# Substitutions in a nanobody modelled against LSm3

The target is the eukaryotic U6 snRNA-associated Sm-like protein LSm3. The site lies mainly on its β-strands and mixes hydrophobic and charged side chains. Nothing here was measured: structures and outcomes alike are computational predictions.

Target: MAELRTIQLPIDLIKLALDEPVLVKLRGNRILKGKLHAYDEHLNMILGNVTESITSVSEDSSLTETKRNVDMLFVRGDGVILVSPSVAP

Starting nanobody: QVQLQESGGGLVQAGGSLRLSCAASGNISGIVVMGWYRQAPGKEREFVAGILRTIPFYADSVKGRFTISRDNAKNTVYLQMNSLKPEDTAVYYCAAIKDGYYMDYWGQGTQVTVSS

Predicted structure:
């Protein structure tokens, strides 16, 4: 069976991803991959060793992807669309 | 605006303890993350410890030795530093997140010196 690489986690199961790699999709076509250091009941999160990918539309309607690496990133819960483990079980 | 004021730095012998404080003032509503960074001479500033609401998190190099805590009534965070080593010598900066994804506000720093 092909493995699903993106599985949305219910908030009660996010604790299982503590100290593990996660993928977080944010509003604004922003995807984060990093280690989950902490979270709260509002899905505010602290990620470490983060790769951030942002997709935007240029004036000529082409897609532009900006990637960067960040040692530590605070994620506001009000912008979170989904959280999934980076490795399928 | 937010002002952060550190205190509690000083000189301490290796193996000793020190407690840093950071008081936040000004327009502090909406601050959910506060924490500590440090910078040794000639090195990049590095993360030490933070607190997301009541949930602490730490750099691997200080886990088990440092404890961060928060007094919401005083809008103050504390860094209890135990089992100090000479490599902990640095200027320690308090930081907070209010409006962005990164630490938006910084204190002026307090010197911690650990002698062998």
């Amino acid at each position: 069976m092909a493995e699903l690489r993106t599985i949305q986690l219910p908030i009660d199961l996010i604790k299982l991803a503590l100290d593990e790699p996660v993928l977080v999709k944010l509003r604004g076509n922003r995807i984060l991959k990093g280690k989950l250091h902490a979270y709260d009941e509002h899905l505010n999160m602290i990620l470490g060793n983060v790769t951030e990918s942002i997709t935007s539309v240029s004036e000529d309607s082409s897609l532009t992807e900006t990637k960067r690496n960040v040692d530590m990133l605070f994620v506001r819960g009000d912008g979170v669309i989904l959280v999934s483990p980076s490795v399928a079980p | 605006q937010v002002q952060l004021q550190e205190s509690g730095g000083g000189l301490v012998q290796a193996g000793g303890s020190l407690r840093l404080s950071c008081a936040a003032s000004g327009n502090i509503s909406g601050i959910v993350v506060m924490g500590w960074y440090r910078q040794a001479p000639g090195k990049e500033r590095e993360f030490v410890a933070g607190i997301l609401r009541t949930i602490p998190f730490y750099a691997d190099s200080v886990k088990g030795r440092f404890t961060i805590s928060r007094d919401n009534a005083k809008n103050t965070v504390y860094l209890q530093m135990n089992s100090l080593k000479p490599e902990d010598t640095a200027v320690y900066y308090c930081a907070a997140i209010k409006d962005g994804y990164y630490m938006d506000y910084w204190g002026q720093g307090t010197q911690v010196t650990v002698s062998s």

Numbering runs sequentially along each chain, without an antibody scheme. All substitutions are in the binder, each made on the working design, the best so far.

## F57S

Binder Phe57, in CDR2, packs against target His37, Ala38, Ile46 and Met72. Relative to the starting design, F57S is computed to be strongly negative for binding. No reliable pose emerges, probably because serine cannot cover this largely nonpolar patch.

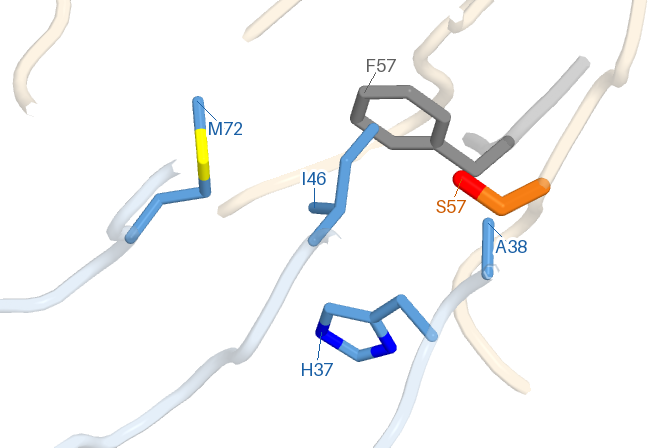
F57S beside target His37, Ala38, Ile46 and Met72, with the old side chain gray, the new one orange and target residues blue. Dashes in these pictures mark polar contacts in a single prediction; only those that persist from model to model count as bonds in the text.

## F57D and G100F

Aspartate replaces the same ring, and phenylalanine replaces CDR3 Gly100, which grazes target Phe74. The variant is expected to fall far short of the working design. Its placement is uncertain; burying a charge at 57 is a plausible cost, though G100F may contribute.

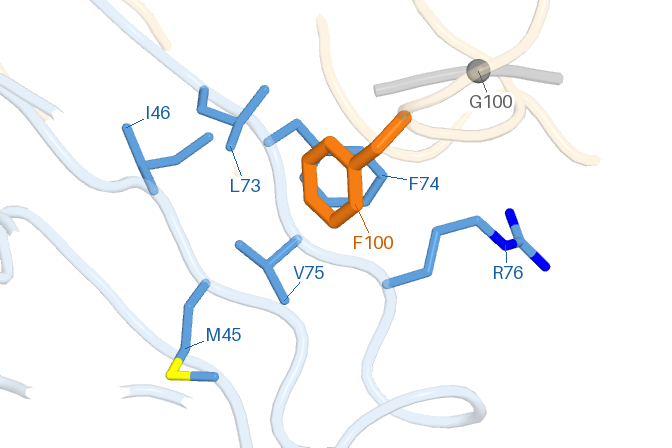
G100F, overlaid on the earlier pose, near target Leu73, Phe74 and Arg76.

## L52G and Y101S

CDR2 Leu52 contacts target Ala38, Tyr39, Asn44 and Ile46, while CDR3 Tyr101 rests on target Leu73 and shares a backbone hydrogen bond with Phe74. The pair is predicted to be strongly affinity-reducing. No dependable pose results, perhaps because both loops lose packing surface.

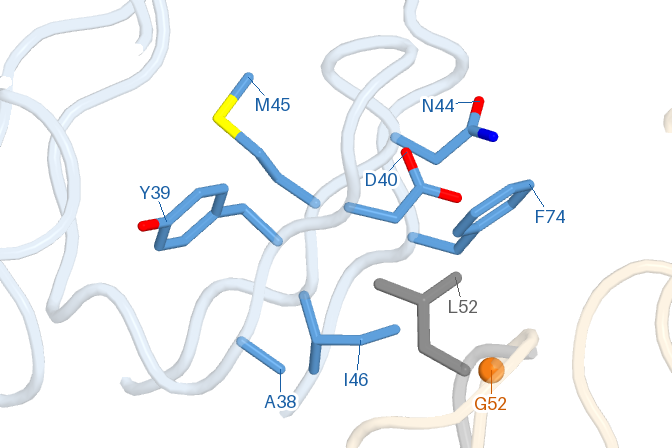
L52G, overlaid on the earlier pose, near target Ala38, Tyr39, Asn44 and Ile46.

## L52R

Arginine alone replaces Leu52 at that patch. The computed effect on binding is strongly negative. The complex is not confidently placed, suggesting that a long, charged side chain suits this spot poorly despite nearby target Asp40.

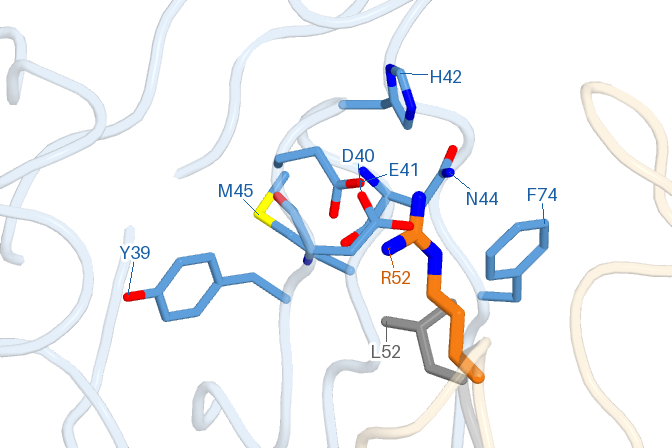
L52R, overlaid on the earlier pose, near target Tyr39, Asp40 and Asn44.

## L52I

Leu52 becomes its isomer, isoleucine. The variant is expected to bind less well than the working design. Ile52 keeps target Ala38 and reaches Asp40 and Met45, but loses Tyr39, Asn44 and Ile46. Branching nearer the backbone may spoil the fit, despite a new backbone hydrogen bond from binder Lys98 to target Arg76.

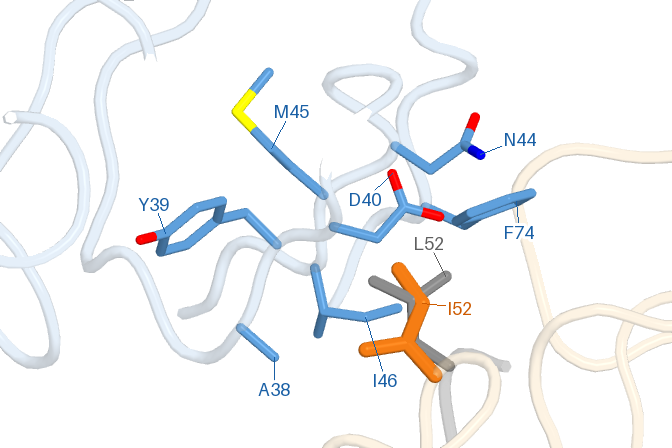
L52I among target Ala38, Asp40, Met45 and Ile46.

## K98E and Y101F

CDR3 Lys98, which only brushes target Arg76, reverses charge, and Tyr101, beside target Leu73 and Phe74, loses its hydroxyl. The pair is classed as affinity-reducing in the prediction. Without a trustworthy pose, the cause remains unclear.

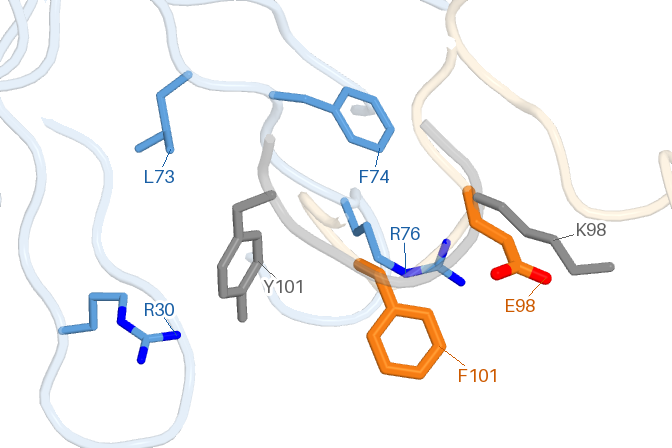
K98E and Y101F, overlaid on the earlier pose, near target Leu73, Phe74 and Arg76.

## G30N and Y102E

CDR1 Gly30 has no persistent target contact; CDR3 Tyr102 hydrogen-bonds to target Arg68 and packs on Arg68, Val70 and Leu73. Together the substitutions are computed to be positive for binding, and both enter the working design. Glu102 forms a salt bridge with Arg68 and retains Val70 and Leu73, while Asn30 makes no lasting contact. Charge pairing is the likely benefit, although neither substitution is tested alone.

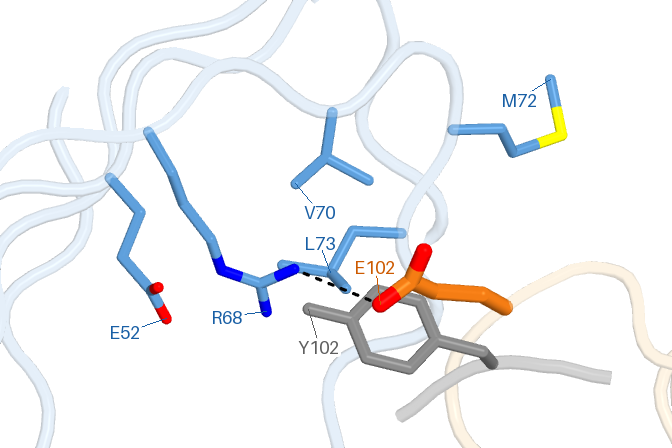
Y102E beside target Arg68, Val70 and Leu73.

## F57L and G100Q

Leucine replaces Phe57 on the target patch around Ile46 and Met72, and glutamine replaces Gly100 beside target Phe74. The variant is expected to trail the working design by a wide margin. No clear pose forms; leucine may be too small, or glutamine may crowd CDR3.

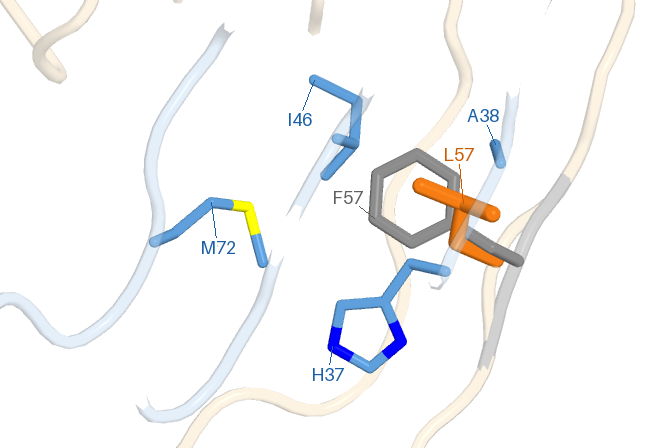
F57L, overlaid on the earlier pose, near target His37, Ala38, Ile46 and Met72.

## V33I and F57Y

CDR1 Val33, touching target Ile46, grows by one carbon, and Phe57 gains a hydroxyl. The predicted classification is strongly affinity-reducing. Tyr57 keeps the ring's partners and Ile33 adds target Phe74, but binder Val32 loses Phe74 and framework Tyr37 loses its hydrogen bond to target Asp71. Either addition might nudge the interface out of register.

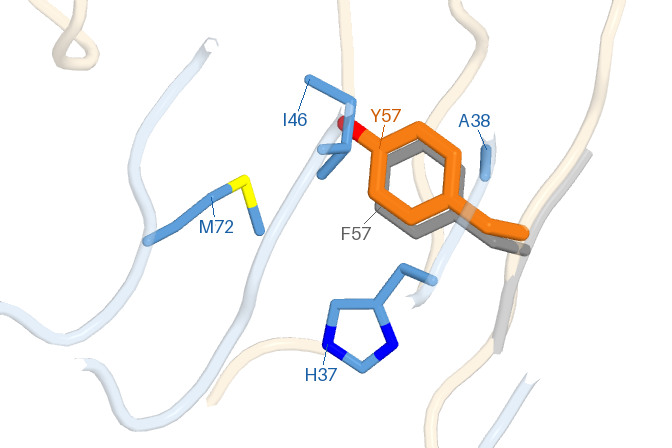
F57Y against target His37, Ala38, Ile46 and Met72.

## Y58N

CDR2 Tyr58 makes only glancing contact with target His37. Y58N is computed to be roughly flat for binding and is not retained. Asn58 has no stable partner on the target, consistent with a peripheral position.

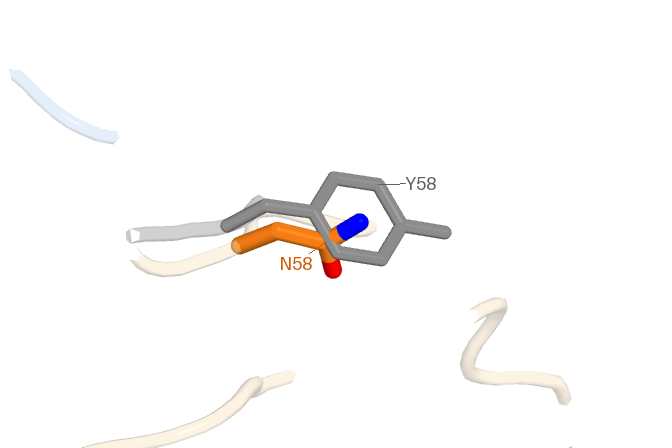
Y58N, with no target residue near enough to draw.

## I97F and G100A

CDR3 Ile97 packs on target Phe74, which Gly100 skims. With both enlarged, the variant is expected to fall short of the working design. Both contacts persist, and binder Val33 and Leu52 pick up target Phe74 and Asn44, respectively. However, binder Tyr37, Phe57 and Tyr101 lose target Asp71, Met72 and Arg76, respectively, suggesting that the extra bulk shifts the binder.

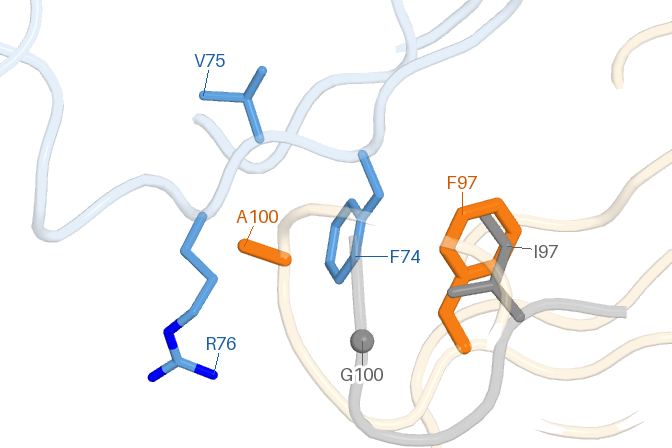
I97F and G100A near target Phe74, Val75 and Arg76.

## L52K and Y58H

Leu52 now contacts target Ala38, Tyr39, Ile46 and Phe74, and Tyr58 brushes His37. Lysine and histidine here are predicted to be strongly affinity-reducing. The pose is unresolved, and the earlier arginine result points to lysine as the likelier cause.

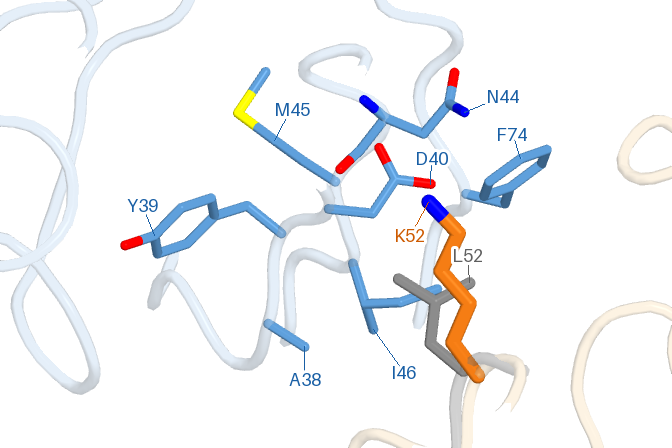
L52K, overlaid on the earlier pose, near target Ala38, Tyr39, Ile46 and Phe74.

## V32I and I55N

CDR1 Val32 rests on target Phe74, and CDR2 Ile55 on target Asp40. The pair is computed to be about neutral for binding and is not adopted. Ile32 adds target Asn44, Asn55 hydrogen-bonds to the target Tyr39 backbone, and binder Val33 and Leu52 gain packing. Loss of the bond from binder Tyr37 to target Asp71 may offset these gains.

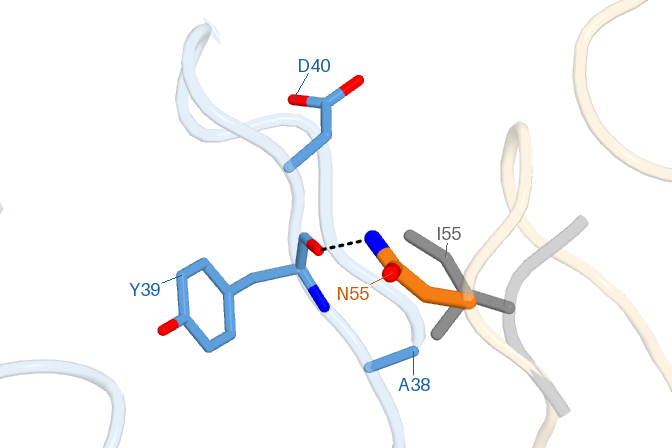
I55N beside target Ala38, Tyr39 and Asp40.

## L52I and Y58F

Isoleucine again replaces Leu52, which spans target Ala38, Tyr39, Ile46 and Phe74, while Tyr58, near target His37, loses its hydroxyl. Binding is expected to be weaker than for the working design. Phe58 remains marginal, and Ile52 keeps only Ile46 and Phe74, again suggesting a poorer shape match.

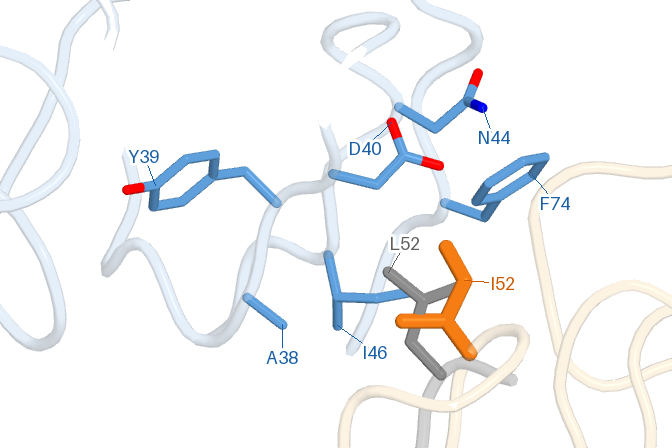
L52I among target Ala38, Tyr39, Ile46 and Phe74.

## L52E and Y101E

Glutamate replaces both Leu52 and Tyr101, which now packs on target Phe74 and Arg76 and keeps its backbone bond to Phe74. The prediction classes the pair as strongly affinity-reducing. No convincing pose appears; two carboxylates probably substitute poorly for nonpolar packing, and Glu52 might repel target Asp40.

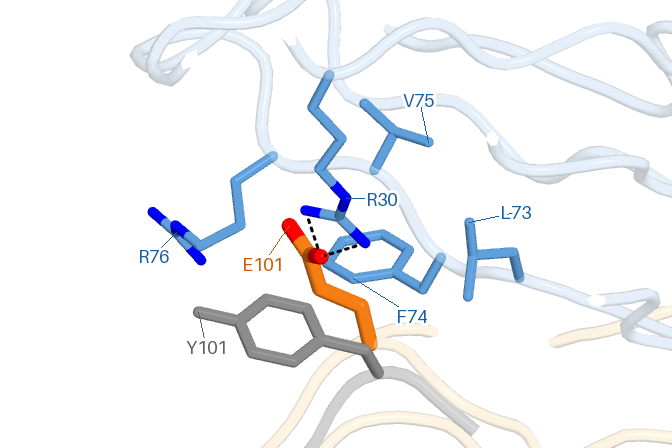
Y101E, overlaid on the earlier pose, near target Leu73, Phe74 and Arg76.

## L52F and F57W

Leu52 and Phe57, which share target Ala38 and Ile46, both become larger aromatics. The computed effect is positive for binding, and both join the working design. Phe52 contacts target Ala38, Tyr39, Asp40 and Ile46, and Trp57 keeps His37, Ala38, Ile46 and Met72. Binder Ile55 moves from target Asp40 to Ala38, and binder Asp60 loses a salt bridge with target Lys35. Broader rings plausibly cover the strands better, though their separate contributions are unknown.

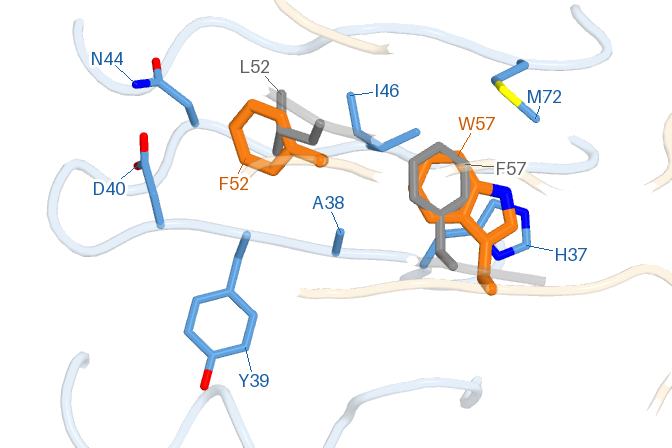
L52F and F57W against target His37, Ala38, Tyr39, Ile46 and Met72.

## I28T

CDR1 Ile28 has no sustained contact with the target. Given I28T, the variant is expected to surpass the working design in binding, and the substitution is kept. Thr28 also lacks a steady partner, so contacts do not explain the gain.

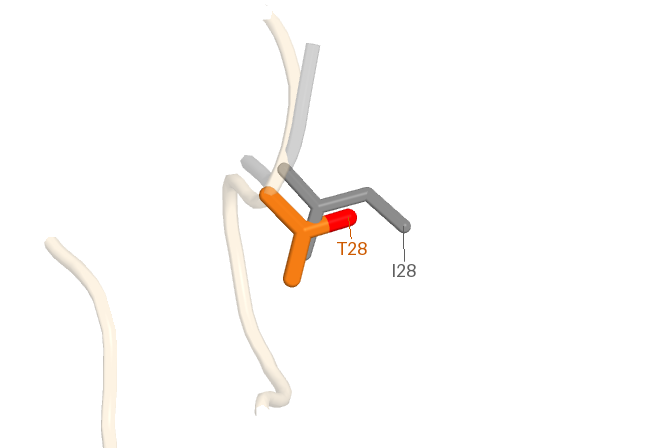
I28T, with no target residue within drawing range.

## Final design

The best design carries I28T, G30N, L52F, F57W and Y102E. It is predicted to bind far better than the starting nanobody, with moderate confidence in the modelled interface.

Final nanobody: QVQLQESGGGLVQAGGSLRLSCAASGNTSNIVVMGWYRQAPGKEREFVAGIFRTIPWYADSVKGRFTISRDNAKNTVYLQMNSLKPEDTAVYYCAAIKDGYEMDYWGQGTQVTVSS

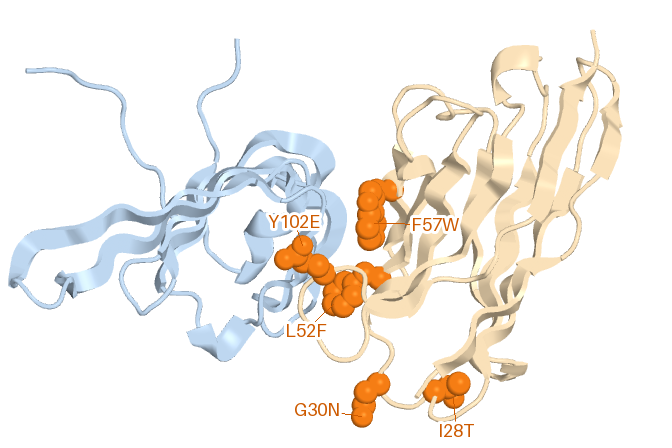
The final complex, with the target pale blue, the binder pale orange and substituted side chains as orange spheres.

## What the target wants

The predictions favor broad aromatic side chains at binder positions 52 and 57, with phenylalanine and tryptophan jointly covering the surface around target Ala38 and Ile46. Around target Phe74, they favor retaining binder Val32, Ile97 and Tyr101, including the last one's backbone hydrogen bond.

Polar pairs complete the modelled interface: binder Glu102 with target Arg68, binder Arg53 with target Asp40, binder Tyr37 with target Asp71, and binder Lys63 with target Asp19, although Lys63 also sits near the like-charged target Lys35. Binder positions 55 and 58 appear tolerant of asparagine.

The predictions disfavor charge, glycine or isoleucine at 52, and serine at 57. Designs with aspartate, leucine or tyrosine at 57, or any tested replacement of Gly100 or Tyr101, also fare worse, though each carries a second substitution that may share the blame.